Editing a nanobody against a RelE/ParE family toxin

The target is a type II toxin-antitoxin system RelE/ParE family toxin from Bacteroidota, or possibly one domain of it.

Target sequence: MRYKLIIQPEVFEDIQQGIDWYNSRQKGLGKRFFNAVQHEYKTLRVNPGFQVRYDEVKCLPVKKFPYMIHYYINEESKTVVIMGVINTYLNPSIWEKRTGKIN

Starting nanobody, numbered sequentially along the chain: QVQLQESGGGLVQAGGSLRLSCKASGITLSTYLTTWYRQAPGKERELVALIYPEGQIITVDSVKGRFTISRDNVQNTVYLEMNNLKPEDTAVYYCNAWNLDTDADYWGQGTQVTVSS

The two are predicted to dock like this:
């Protein structure tokens, strides 16, 4: 029915960096970025999709921001594991190290 | 009934310190994401610092090194220790508690912080 969210430690650093970066561009944008991420968390608790493979990393765009939420679903425990909140234009190798922890 | 009550604001000279408190009743803050926001007159409310249920902390760059968020689970209170205060820190400070699992969302009434030069 409803999924629990588990946020991996690296994600807190992702969010911290995003908030600070957007605040440096325009006062108030950090809050809007943070709220946009939280809005996507609500979506993931209700409808995260379907996990086909253990190592499948799923992505959800953060509306209005060039960021993707990287996650996987543990269907046995009804849990969504948030692995990253990553700028769309960054090198994909950054999140590849995090996905190795699914196993 | 759920209530968040902010306290500890006041008038202070630049370079001074204040400790804000957000005391909760009707909920247990250790299961909530607790966030301090602030709003200066005529400005949008902005994020200052937050603490997750698991204890992870995010502090915005503009106050990093000067402000520290913490939680006391026994007193069911979240604090904002503000050091080296500057006039630009003048605002009403608000406490918010949000439960990631239930979407319950509560706000305090705010406490005024005024930093004179």

Every structure here, and every gain, loss or tie in binding, is a computed estimate rather than a measurement.

1. D101L changes a CDR3 aspartate that only grazes the target's Arg2 and Arg45. The predictions suggest that it renders the binder less potent than the reference, the best design so far, which here is the starting nanobody. Leu101 packs against both arginines, but it gives up a negative charge beside them and has no side-chain group for hydrogen bonding. That loss probably outweighs the added packing, and Asp101 stays.

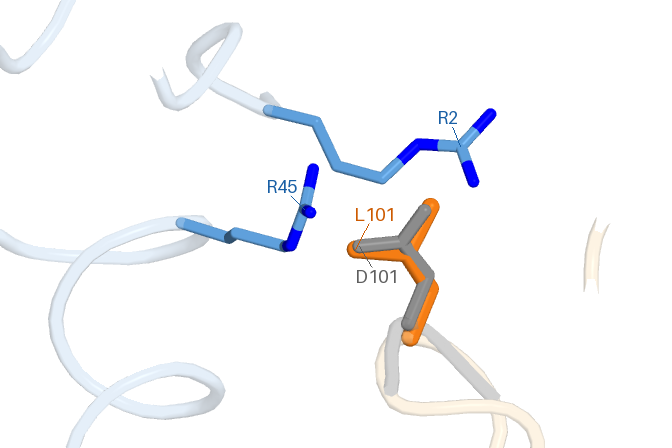
D101L beside the target's Arg2 and Arg45, with the old binder laid onto the new pose, the old side chain in gray, the new one in orange and target residues in blue. Dashes in these pictures mark polar contacts in a single prediction; the text follows the consensus of the predictions, so the two can differ.

2. Q56L replaces a CDR2 glutamine that rests against Phe12, on a target helix. In short, the predicted result is much worse. No reliable binding pose emerges, so there are no new contacts to read. Leucine would ordinarily suit an aromatic neighbor, which suggests that this position may need a polar tip, perhaps because it is partly exposed to water. The edit is dropped.

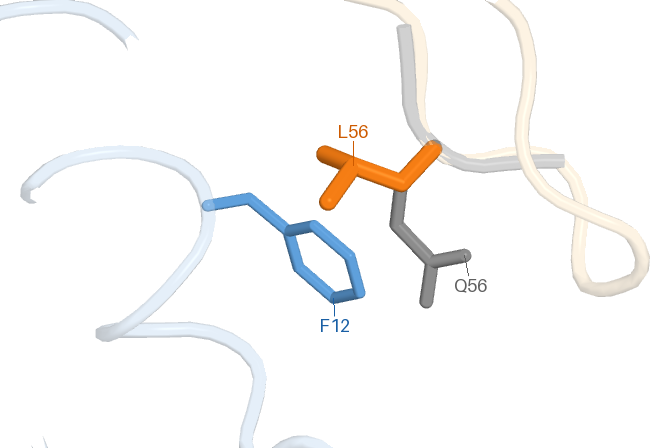
Q56L near the target's Phe12, with the variant laid onto the earlier design's pose.

3. Y52P alters another CDR2 residue that packs against the target's Phe12. This variant is predicted to be a far looser binder than the reference, and it cannot be placed on the target with confidence. Proline removes the aromatic ring, lacks a backbone NH and restricts the chain's shape, so it could disturb both the contact and the loop that presents it. Tyr52 is retained.

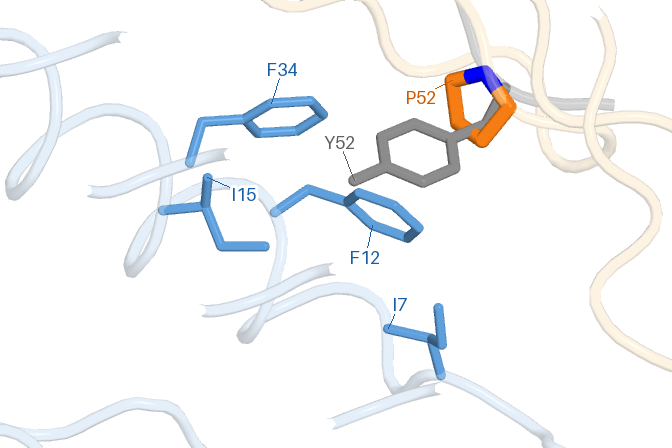
Y52P with the target's Ile7, Phe12, Ile15 and Phe34.

4. L100Y changes a CDR3 leucine that makes only glancing contact with the target's Arg45. After this edit, the binder is expected to bind much more tightly. Tyr100 packs against Leu5 and Ile7 on a target strand, and its backbone hydrogen-bonds to the target's Arg45. The longer, flatter side chain appears to reach a hydrophobic patch that leucine misses, and it may also hold the loop in place for the hydrogen bond. This variant becomes the reference.

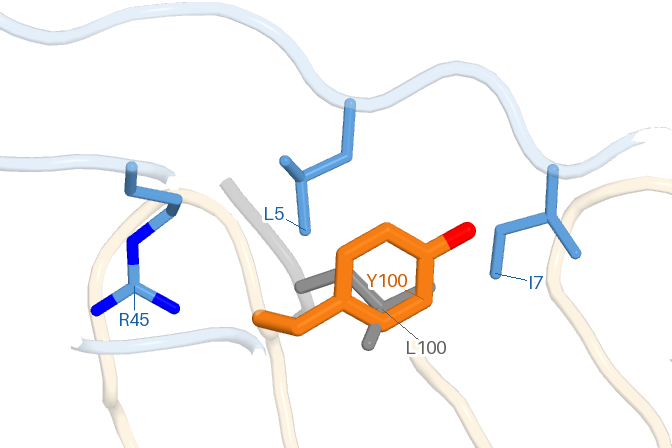
L100Y with the target's Leu5, Ile7 and Arg45.

5. T59I replaces a CDR2 threonine whose backbone hydrogen-bonds to the target's Gln16. The predicted effect on binding is essentially nil. Ile59 makes the same bond, which does not use the side chain, and isoleucine shares threonine's branching at the beta carbon. The hydroxyl therefore seems dispensable. The reference keeps Thr59.

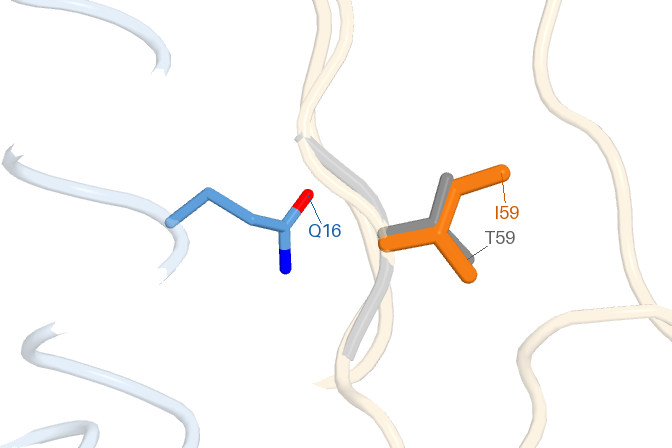
T59I beside the target's Gln16.

6. T102S removes a methyl group from a CDR3 residue that brushes the target's Arg2. Set against the reference, the variant shows inferior predicted binding. Ser102 has no persistent contact with the target. So faint a lost contact hardly explains the result, although threonine's branch may help to steady the loop. The edit is not kept.

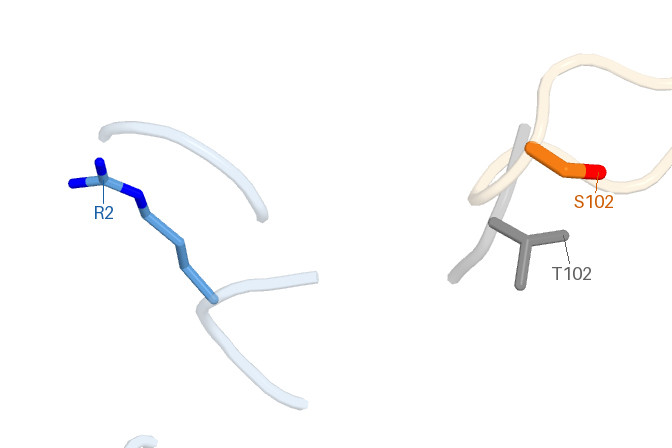
T102S near the target's Arg2.

7. I58F, Y100V, D101Q and D103T are made together. In CDR2, Ile58 packs against the target's Ile15 and Gln16. In CDR3 of the reference, Tyr100 covers the target's Leu5 and Ile7, the Asp101 backbone hydrogen-bonds to its Arg2 and Arg45, and Asp103 forms a salt bridge with its Lys42. The set is predicted to leave the binder far less potent, with no dependable pose. Valine is probably too short to stand in for tyrosine, threonine cannot form a salt bridge, and phenylalanine may crowd the target helix. The blame cannot be assigned to any one edit, and none is carried forward.

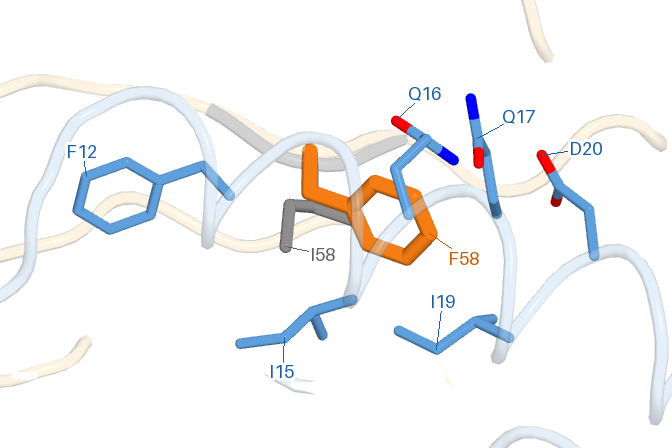
I58F near the target's Phe12, Ile15, Gln16, Ile19 and Asp20, with the variant laid onto the earlier design's pose.

8. L33I, I57T, Y100L and D101Y span all three CDRs. Leu33 packs against the target's Phe34, and Ile57 just reaches its Gln16. Tyr100 lies on the target's Leu5 and Ile7, and the backbones of Tyr100 and Asp101 both bond to its Arg45. The computed verdict is much worse.

Leu100 now packs against the target's Tyr41 and Arg45, and Tyr101 against its Met1 and Arg45, but the backbone hydrogen bonds and the packing on Leu5 and Ile7 are gone. Ile33 only skims the target's Phe34 and Gln38, Thr57 has no lasting contact, and the binder's Leu47 loses the target's Ile19. Undoing L100Y is a likely contributor, and a tyrosine one position along does not take over its contacts, though the other edits may share the cost. The reference stands.

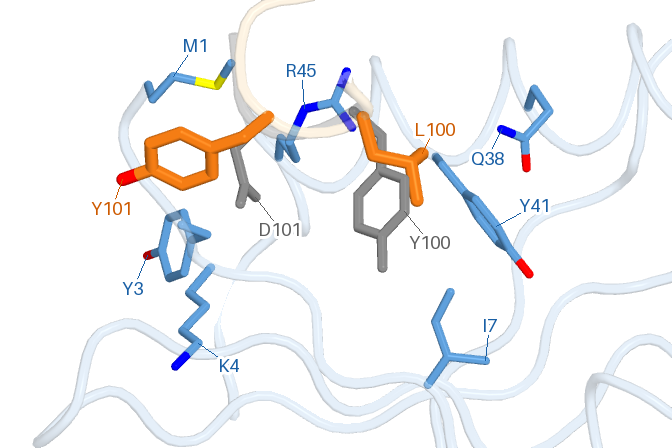
D101Y and Y100L among the target's Met1, Tyr3, Lys4, Ile7, Gln38, Tyr41 and Arg45.

9. T35N, Y52F, T59S and Y100F are evaluated as a set. Thr35 in CDR1 grazes the target's Phe34, Tyr52 packs against its Ile7 and Phe12, Thr59 bonds through the backbone to its Gln16, and Tyr100 covers its Leu5 and Ile7. The resulting binder is predicted to be far looser than the reference, and no convincing pose is found. Both aromatic rings survive, so the loss may come from the missing tyrosine hydroxyls, the more polar asparagine beside the target's Phe34, or the loss of branching at position 59. These causes cannot be separated, and the whole set is discarded.

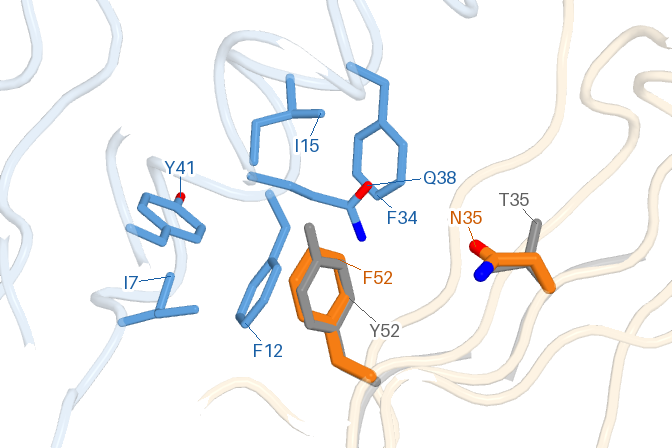
Y52F and T35N with the target's Ile7, Phe12, Ile15, Phe34, Gln38 and Tyr41.

10. Q56N shortens the CDR2 glutamine that lies against the target's Phe12. With this edit, the binder likely binds about as before. Asn56 still packs on the ring. Taken with Q56L, this suggests that a polar amide matters more here than the exact length of the side chain. Gln56 remains in the reference.

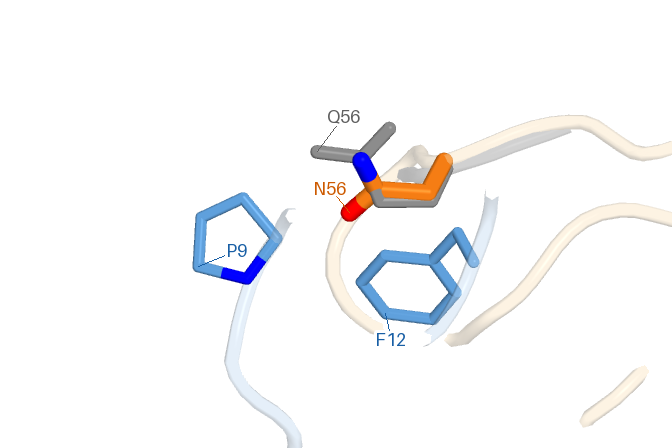
Q56N with the target's Pro9 and Phe12.

11. T35I and T59I replace the threonine at the edge of the target's Phe34 and the one whose backbone bonds to its Gln16. Together they have no appreciable effect on predicted binding. Ile35 packs against Phe34, Ile59 keeps the backbone bond, and the binder's Ile58 gains contact with the target's Ile19. Isoleucine evidently fits at both positions, but the extra hydrophobic contact brings no clear benefit. The reference is unchanged.

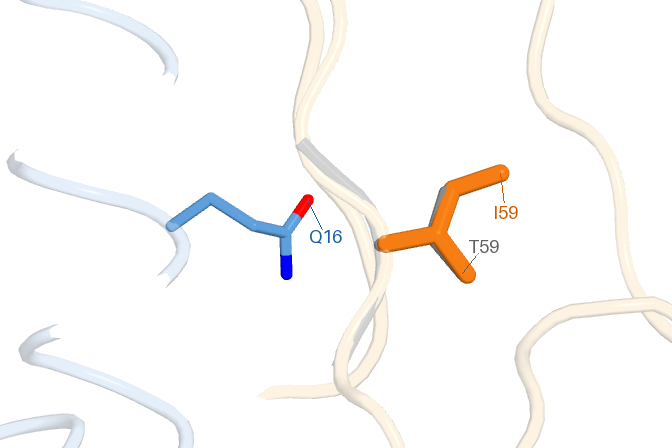
T59I, from the paired edits, beside the target's Gln16.

12. T59I is now paired with W98I. Thr59 has its backbone bond to the target's Gln16, and Trp98 in CDR3 packs against the target's Gln38 and Tyr41. Compared with the reference, the variant has superior predicted binding. Ile59 keeps its bond, while Ile98 makes no stable contact with the target. The binder's Tyr100 now packs against and hydrogen-bonds to the target's Gln38, and framework Glu44 packs against the target's Lys31. The binder's Lys43 is no longer close to the like-charged target Lys27. Meanwhile, Leu33 loses its packing on the target's Phe34, and Asp103 its salt bridge to the target's Lys42.

Because T59I alone is neutral on the same reference, W98I is the probable source of the gain. Removing the bulky indole may let the rest of the binder settle more comfortably. Both edits enter the new reference.

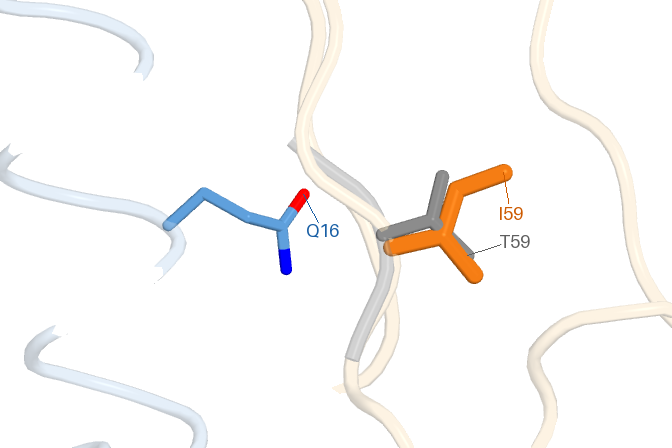
T59I, from the variant that also carries W98I, beside the target's Gln16.

13. T34I, T35I, L50I and D101Q come as a group. The binder's Thr34 and Thr35 have no persistent target contacts in the reference. Leu50 in CDR2 packs against the target's Phe34, and Asp101 lightly touches its Arg2, Lys4, Leu5 and Arg45. The predictions indicate that these edits render the binder more potent.

Ile35 and Ile50 both pack against the target's Phe34, while the binder's Ile34 stays out of contact. Gln101 packs on the target's Leu5, hydrogen-bonds to that residue's backbone, and uses its own backbone to bond to the target's Arg45. Elsewhere, the binder's Glu54 and Asp103 gain packing on the target's Phe12 and Lys42, respectively. Leu47 loses the target's Ile19, and Tyr100 loses its Gln38. Glutamine is longer than aspartate and, unlike leucine, has a side chain that can hydrogen-bond, so it plausibly suits the target strand. It also appears in the unsuccessful variant 7, however, and no edit is isolated here. All four pass into the new reference.

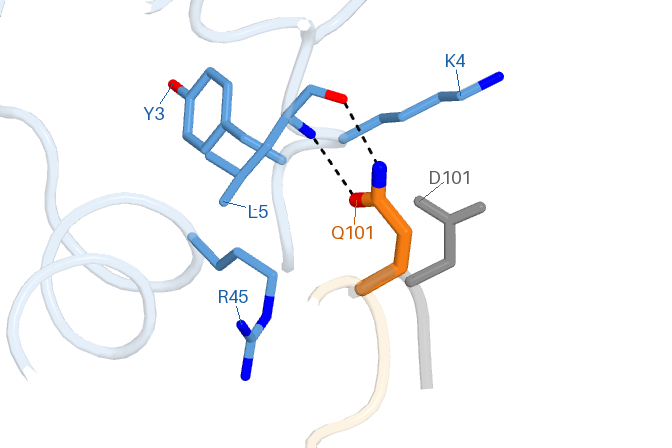
D101Q with the target's Tyr3, Lys4, Leu5 and Arg45.

14. I57V trims a CDR2 isoleucine that scarcely reaches the target's Gln16. In a word, the prediction is neutral. Val57 makes the same faint contact and keeps the branched, hydrophobic character, so the missing carbon probably does little at the interface. The reference keeps Ile57.

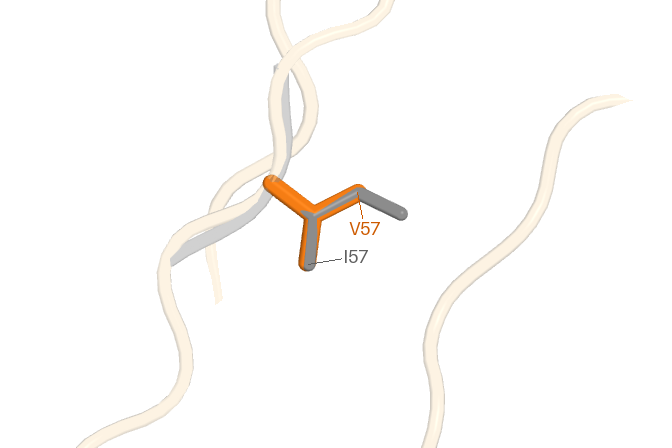
I57V, with no target residue close enough to be drawn.

15. Y52E, I98W, T102D and D103N alter CDR2 and CDR3 at once. Tyr52 packs against the target's Phe12, Ile98 grazes its Gln38, and Thr102 grazes its Arg2 and Arg45. Asp103 forms salt bridges with those arginines and packs against the target's Lys42. The variant is predicted to be a much looser binder than the reference, and its pose cannot be trusted. Glutamate puts a charge where a ring met a hydrophobic surface, tryptophan restores the bulk removed earlier, and moving the acid from 103 to 102 may not preserve the salt bridges. Any of these could contribute, and none of the edits is kept.

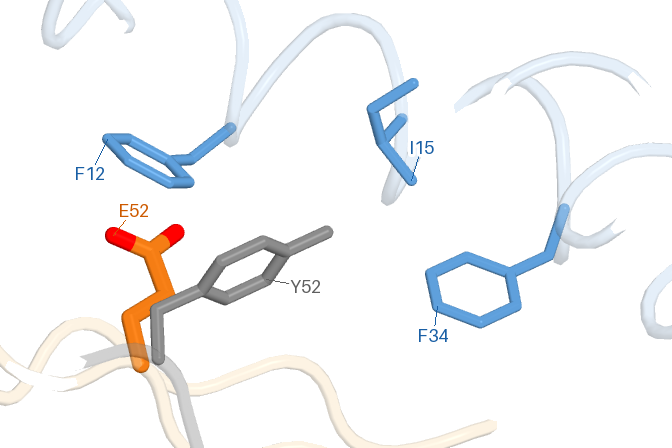
Y52E near the target's Phe12, Ile15 and Phe34, with the variant laid onto the earlier design's pose.

16. I35L, I50T, I58Q and Y100K each change a packing residue. Ile35 and Ile50 lie against the target's Phe34, Ile58 against its Ile15, Gln16 and Ile19, and Tyr100 against its Leu5 and Ile7. After these edits, the binder is expected to bind far more loosely, and no credible pose is obtained. Threonine and glutamine bring polar groups to largely hydrophobic contacts, leucine changes the shape beside Phe34, and lysine adds a positive charge near the target's Lys42 and Arg45. These are plausible costs, though their shares are unknown. The reference stands.

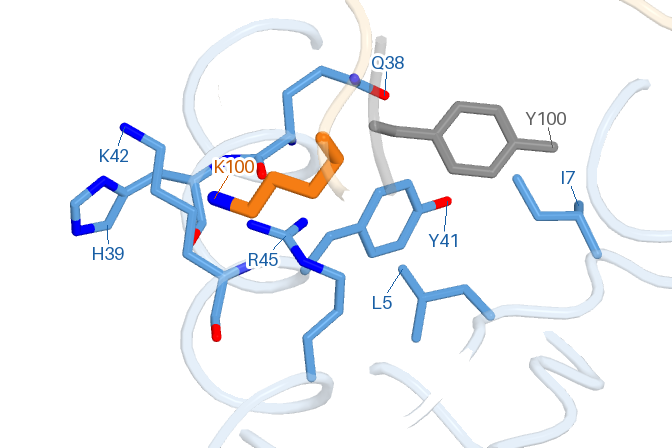
Y100K near the target's Leu5, Ile7, Gln38, Tyr41, Lys42 and Arg45, with the variant laid onto the earlier design's pose.

The best design overall is variant 13, which differs from the start by T34I, T35I, L50I, T59I, W98I, L100Y and D101Q. Its predicted binding is far better than that of the starting nanobody, and its interface is modelled with confidence.

Final sequence: QVQLQESGGGLVQAGGSLRLSCKASGITLSTYLIIWYRQAPGKERELVAIIYPEGQIIIVDSVKGRFTISRDNVQNTVYLEMNNLKPEDTAVYYCNAINYQTDADYWGQGTQVTVSS

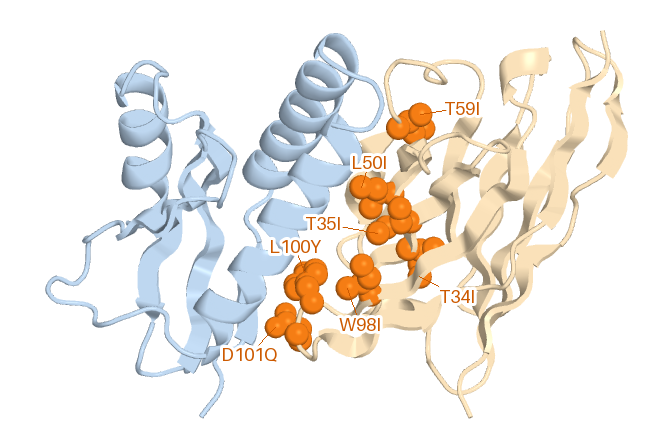
The whole final complex, with the target in pale blue, the binder in pale orange and the side chains that differ from the start as orange spheres.

Against this target, the predictions favor hydrophobic side chains on its helices and a mixture of aromatic and polar ones along its strand. The best-supported choice is tyrosine at binder position 100, covering the target's Leu5 and Ile7. Next to it, the best design has Gln101 bonding to the strand's backbone and Asp103 pairing with the target's Arg2 and Arg45. Threonine is preferred to serine at 102, and isoleucine appears preferable to tryptophan at 98.

On the helices, the favored arrangement sets the binder's Leu33, Ile35, Leu47 and Ile50 around the target's Phe34, and Ile58 against its Ile15, Gln16 and Ile19. The target's Phe12 is best met by Tyr52 and an amide at 56, with Glu54 alongside. Position 59 bonds through its backbone and accepts threonine or isoleucine, while 57 accepts isoleucine or valine. Framework residues, left unedited, complete the modelled interface: Tyr37 packs on the target's Lys31, Glu44 pairs with its Lys31 and Arg32, and Lys64 pairs with its Asp20.

The predictions argue against proline at 52 and leucine at 56 or 101. With less certainty, because these edits come only in groups, they also disfavor replacing Tyr100, removing the charge at 103, and putting polar or charged side chains at 50 or 58, or an acid at 52.